The binder covers a surface made of a β-strand, parts of two helices and the nearby loops. That surface belongs to the target, a helix-turn-helix DNA binding domain protein, and the binder is a 91-residue minibinder. All structures here are computed, and each effect comes from a model's rating of the interface rather than from measurement.

Target sequence: MLRDLIQHAGGLGAGVHFAPIHDEPDLLGYFLPNRRIIVVKLGLTSAQSRWVLAHECGHAFYHHRCSGMSANDAAERQANAYAARLLIDPREYARLEAINPDQHWLADEFGISVDGIFAYEAYCLTRLRGVTYTDARMGINQWAHRSVPA

Starting binder: SNSPNNNDVIIIEAGGATREDLAQYFRQVLEDAPVGTTITFVFIESEMTDAMVRRYAAILRAVLGREPGRFEITSIEKTETELEITVRVVR

Each mutant is built from, and compared with, the working design, meaning the best binder so far.

What happens with D to Y at position 21? In the binder's first helix, D21 rests against target G43.

Prediction: The mutant is less likely to bind, by the model, which cannot place it with confidence. A glycine lets a partner approach the backbone closely, so a large aromatic ring may not fit here. D21 stays.

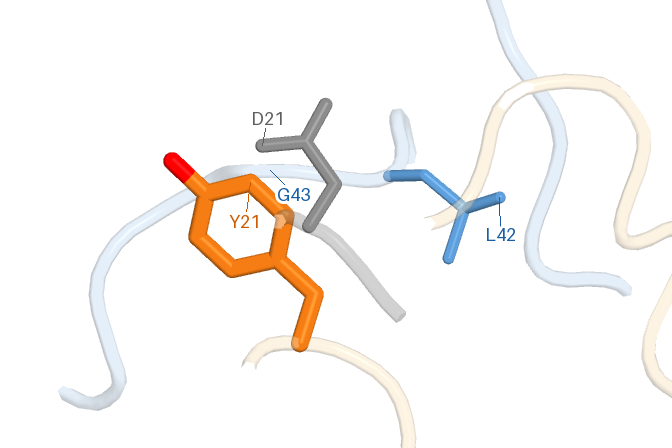
D to Y at binder position 21, with the old side chain gray, the new one orange, and target L42 and G43 blue. Only one of the repeated predictions is pictured each time, with dashes for its possible hydrogen bonds; the text counts only contacts that most of the models share.

How does the binder respond to I to A at position 11 together with L to I at position 22? I11, in its first strand, packs on target H17 and shares backbone hydrogen bonding with target F18. L22, in its first helix, only grazes target L42.

Prediction: The modelled interaction gets weaker, and no reliable pose emerges. Alanine offers less packing surface, and β-branched isoleucine suits a helix less well than leucine. Either could be responsible, and neither is kept.

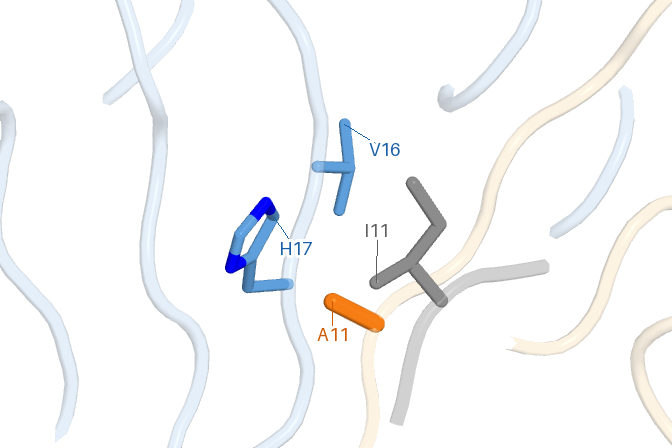
I to A at binder position 11, beside target V16 and H17.

What about I to M at position 11 with A to Y at position 17? Binder I11 lies against target H17 and pairs with the F18 backbone, while binder A17, in a loop, brushes target P20 and L42.

Prediction: This pair is inferior by the score, with an uncertain placement, and is dropped. Methionine is more flexible than isoleucine and tyrosine much bulkier than alanine, but their effects cannot be separated.

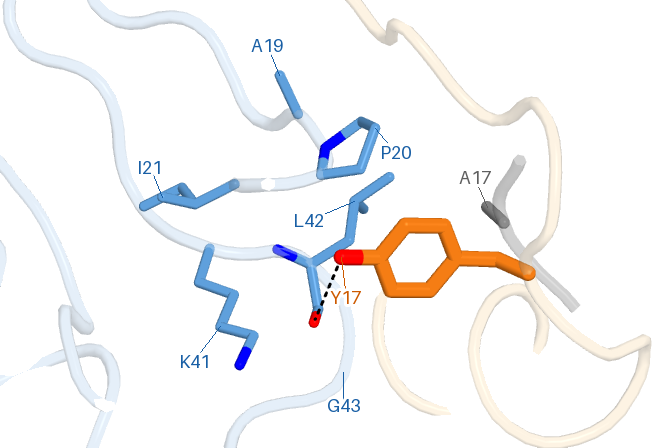
A to Y at binder position 17, among target A19, P20, I21, K41, L42 and G43.

What follows from E to W at position 13? This binder loop residue hydrogen-bonds to target H17, pairs with the backbone of F18 and packs on A19.

Prediction: By the model, binding becomes less likely, and the pose is unresolved. Tryptophan lacks the carboxylate that can accept a hydrogen bond from histidine, and its bulk may disturb the backbone pairing. E13 remains.

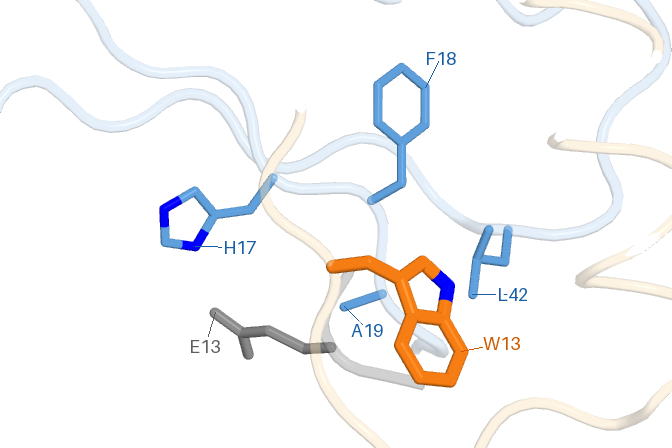
E to W at binder position 13, near target H17, F18, A19 and L42.

What is the effect of I to V at position 12? I12, in the binder's first strand, makes only glancing contact with target F18 and L42.

Prediction: The mutant is inferior by the score and has no dependable pose, so it is set aside. Valine is just one carbon smaller, and the faint contacts of I12 do not explain the decline.

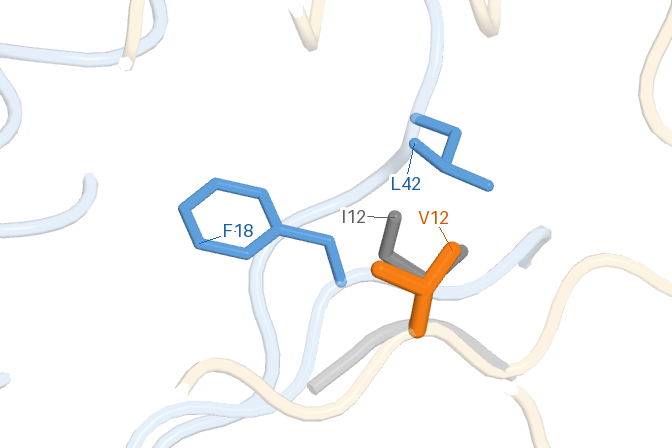
I to V at binder position 12, next to target F18 and L42.

How does Q to E at position 28 fare? From the binder's first helix, Q28 hydrogen-bonds to the backbone of target L44 and packs on S46.

Prediction: The modelled interaction weakens, leaving the binder's position in doubt. Glutamine can donate a hydrogen bond to a backbone carbonyl, whereas charged glutamate can only accept, which may be the difficulty. Q28 is retained.

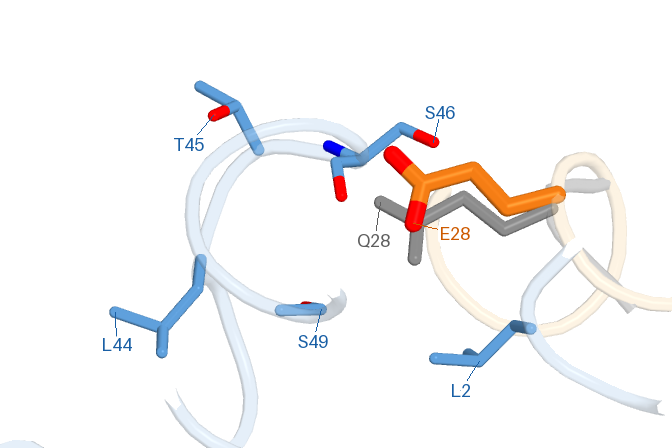
Q to E at binder position 28, overlaid on the earlier design's pose, with target L2, L44, T45, S46 and S49.

What comes of A to G at position 17 plus E to R at position 31? Both are binder loop positions. A17 lightly touches target P20 and L42, and E31 has no lasting contact with the target.

Prediction: The model finds this mutant less likely to bind and settles on no clear arrangement. Glycine may loosen its loop, and arginine reverses a charge, but the cause cannot be assigned. Both are discarded.

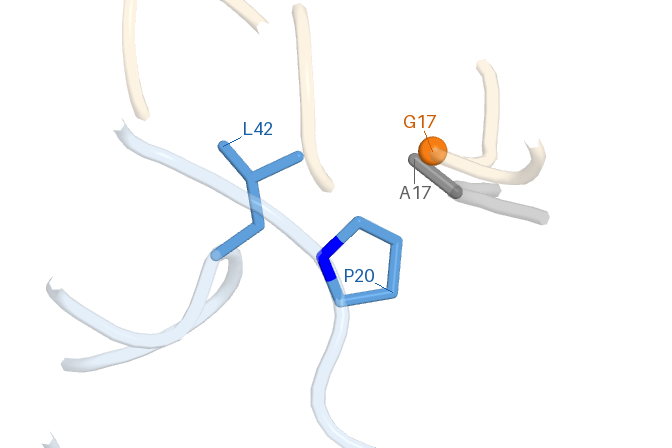
A to G at binder position 17, near target P20 and L42.

Suppose Q to E at position 28 is combined with M to A at position 52? Binder Q28 meets the target's L44 backbone and S46, while M52, in the binder's second helix, makes no consistent target contact.

Prediction: The combination is inferior by the score, without a trustworthy pose, and is not kept. The glutamate did poorly alone, so it could account for this. The role of position 52 is unknown.

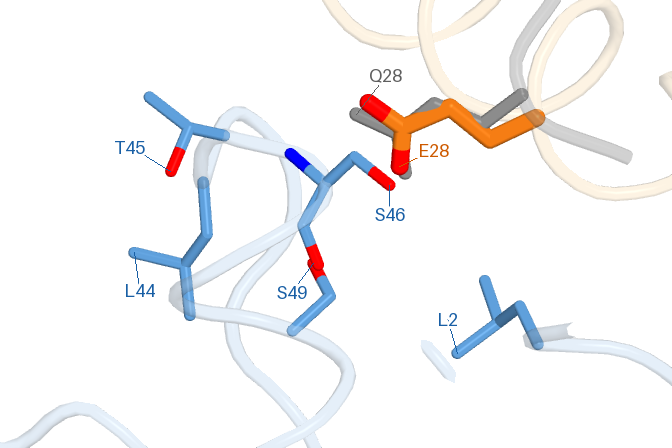
Q to E at binder position 28, facing target L2, L44, T45, S46 and S49.

What does D to E at position 8 do? D8, in the binder's first strand, forms a salt bridge with target R3 and a hydrogen bond to Q7.

Prediction: The modelled interaction is essentially unchanged. E8 preserves both bonds and also packs on R3. The charge is the same, and the flexible arginine probably accommodates the extra length. The working design keeps D8.

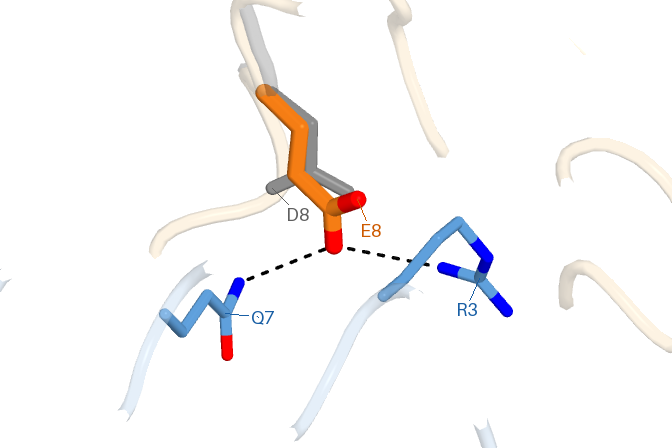
D to E at binder position 8, with target R3 and Q7.

What happens with G to Q at position 16? G16 sits in a binder loop, just within reach of target P20 and H22.

Prediction: Binding is less likely, by the model, and the complex is poorly defined. Such marginal contacts give no clear reason. The starting binder is still the working design.

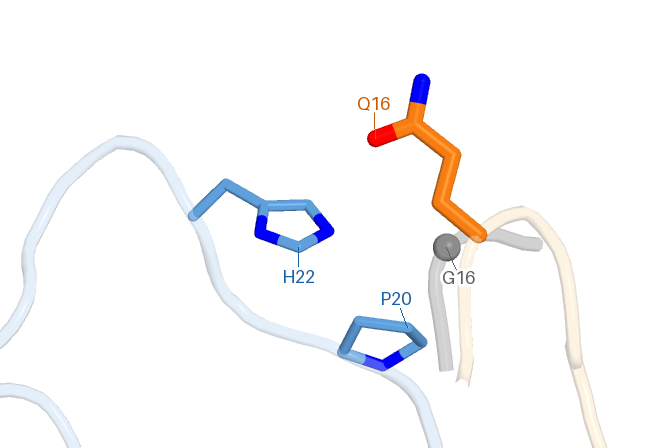
G to Q at binder position 16, near target P20 and H22.

How does A to V at position 17 turn out? The small binder alanine skims target P20 and L42.

Prediction: The modelled interaction gets weaker, with no convincing pose, and A17 stays. Tyrosine and glycine also accompanied declines, though only valine is tested alone. The loop may suit alanine's size and backbone preferences, but the contacts do not establish this.

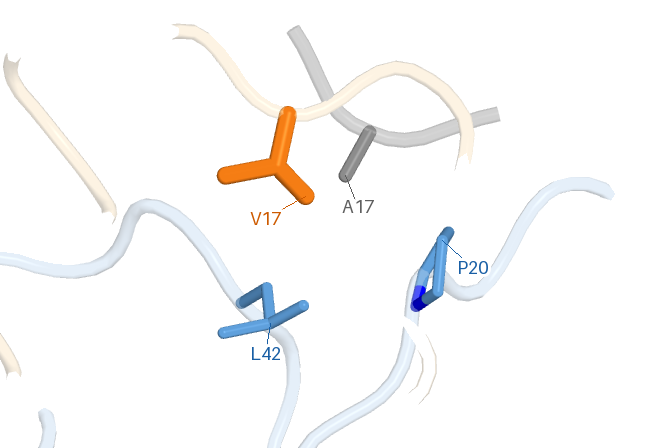
A to V at binder position 17, beside target P20 and L42.

What is the result of I to D at position 12? In the binder's first strand, I12 has only fleeting contact with target F18 and L42.

Prediction: The mutant is far more likely to bind, by the model, and becomes the working design. D12 hydrogen-bonds to target H17, packs against it and pairs with the F18 backbone, much as E13 does in the starting binder. Binder I10 now packs on H17 and also pairs with F18, while I11 loses its packing on H17. Binder D8 gives up target R3 and Q7, and binder N7 bonds to Q7 instead.

This pattern suggests that the strand has slipped by one residue along the target. Neighbouring side chains in a strand point in opposite directions, so position 12 would turn from the greasy F18 and L42 toward the polar H17. Aspartate has a chemical reason to favor that turn, which valine lacks.

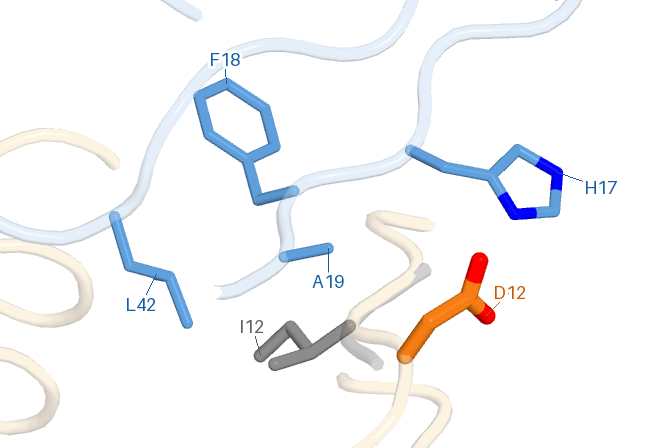
I to D at binder position 12, with target H17, F18, A19 and L42.

What about G to E at position 16 together with Y to L at position 25? Binder G16 hardly reaches target P20 and H22, while Y25, in the first helix, packs on target F18 and L42.

Prediction: The pair is superior by the score, and both mutations enter the working design. E16 has no persistent target contact, and L25 still packs on F18 and L42. Binder V9 gains packing on F18 and binder L22 on L42, while binder Q24 loses its hydrogen bond to the target's L44 backbone. The smaller leucine may let its neighbours close around this hydrophobic patch, but neither mutation is tested alone. Since glutamate is tolerated here, the earlier glutamine result does not show that position 16 needs glycine.

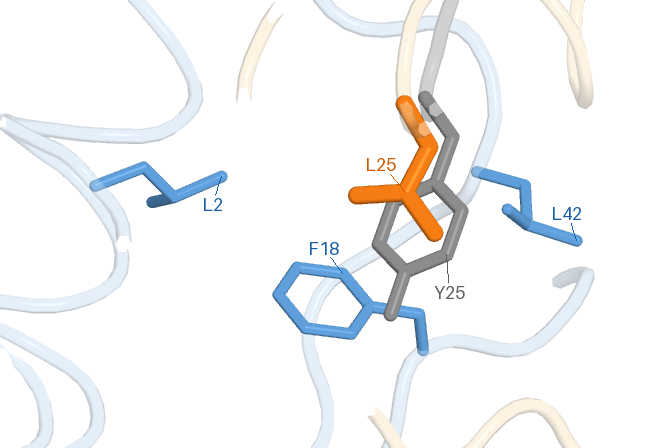
Y to L at binder position 25, near target L2, F18 and L42.

How does the binder handle Q to G at position 24 with D to W at position 32? Q24, in its first helix, now only brushes target G43, L44 and T45. D32, in a loop, packs on target M1.

Prediction: By the model, the mutant is about as likely to bind, so the working design stands. G24 has no regular target contact, and W32 still packs on M1. Binder E13 gains packing on target P20, while binder V29 loses a backbone hydrogen bond to target R3. Both positions may be tolerant, or their effects may cancel.

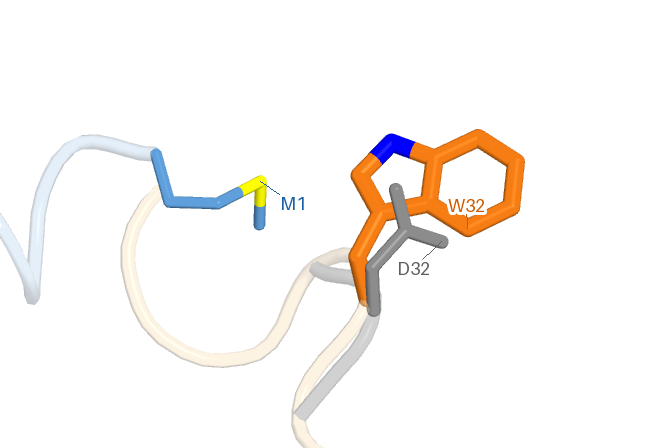
D to W at binder position 32, beside target M1.

What follows from I to N at position 10 plus L to D at position 30? Binder I10 packs on target H17 and pairs with the F18 backbone. L30, in the binder's first helix, is barely in contact with target R3.

Prediction: The modelled interaction gets much weaker, no credible pose remains, and the mutant is dropped. Asparagine is a poorer strand former than isoleucine and could unsettle the pairing, while aspartate could destabilize the helix. Either or both may be to blame.

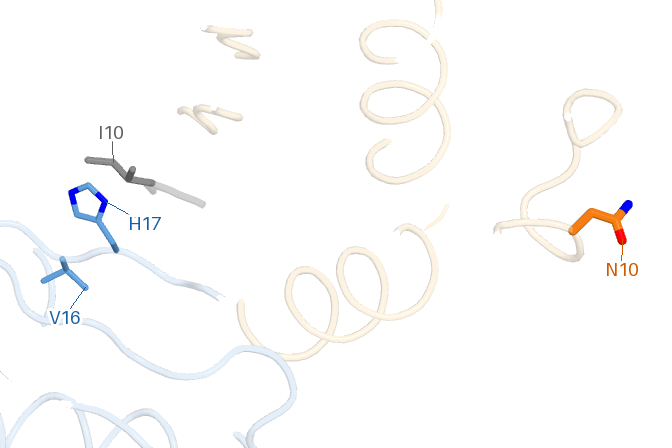
I to N at binder position 10, overlaid on the earlier design's pose, with target V16 and H17.

What does Q to K at position 24 do? Binder Q24 makes only light contact with target G43, L44 and T45.

Prediction: The mutant is roughly level by the score and is not adopted. K24 packs on target G43 and hydrogen-bonds to its backbone, and binder E13 gains packing on target P20. A bond at this edge probably adds little because water competes for it. The glycine result also fits a position of minor importance.

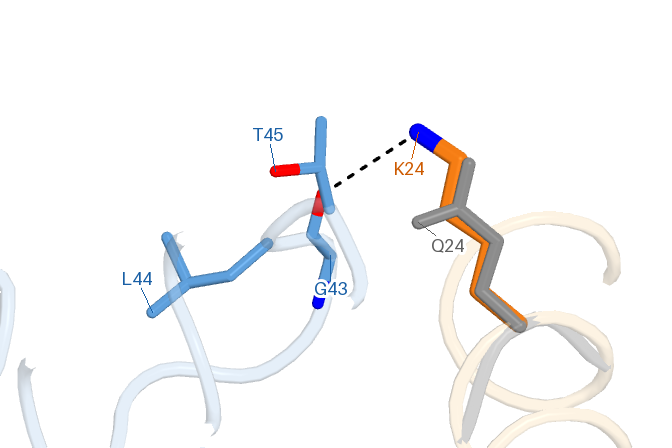
Q to K at binder position 24, alongside target G43, L44 and T45.

The best design overall carries I to D at position 12, G to E at position 16 and Y to L at position 25. By the model, it is far more likely to bind than the starting binder, and its predicted interface is confident.

Final binder: SNSPNNNDVIIDEAGEATREDLAQLFRQVLEDAPVGTTITFVFIESEMTDAMVRRYAAILRAVLGREPGRFEITSIEKTETELEITVRVVR

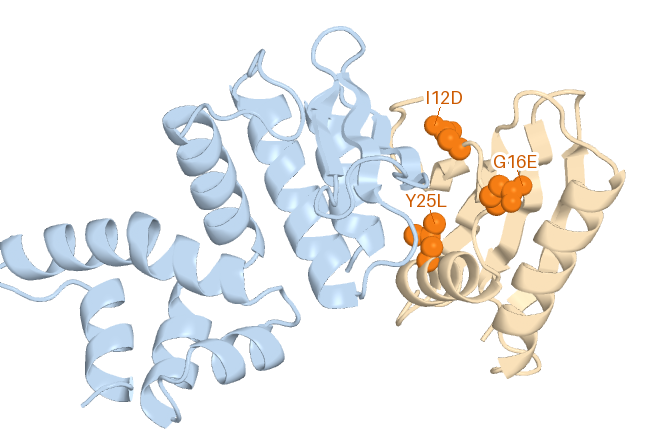
The whole final complex, with the target pale blue, the binder pale orange and the side chains that differ from the start as orange spheres.

The predictions favor a binder strand that pairs with the backbone of target F18, with isoleucine at position 10 and aspartate at position 12 both lying against target H17. That aspartate brings the largest predicted gain. Beside the strand, they favor aliphatic side chains at binder positions 9, 22 and 25 to cover target F18 and L42.

Around this core, they favor a small residue such as binder D21 against target L42 and G43, and a hydrogen-bond donor such as binder Q28 for the target's L44 backbone. In the final model, Q28 also reaches target S46 and S49. Binder V29, E31 and I39 surround target R3, binder N7 bonds to target Q7, and binder D32 rests on target M1. Position 24 appears to have latitude.

The predictions disfavor tyrosine at binder position 21, glutamate at 28, valine at 12 or 17, tryptophan at 13 and glutamine at 16, all tested before the apparent strand shift. In the final arrangement, they weigh heavily against replacing binder I10 and L30 together with polar residues.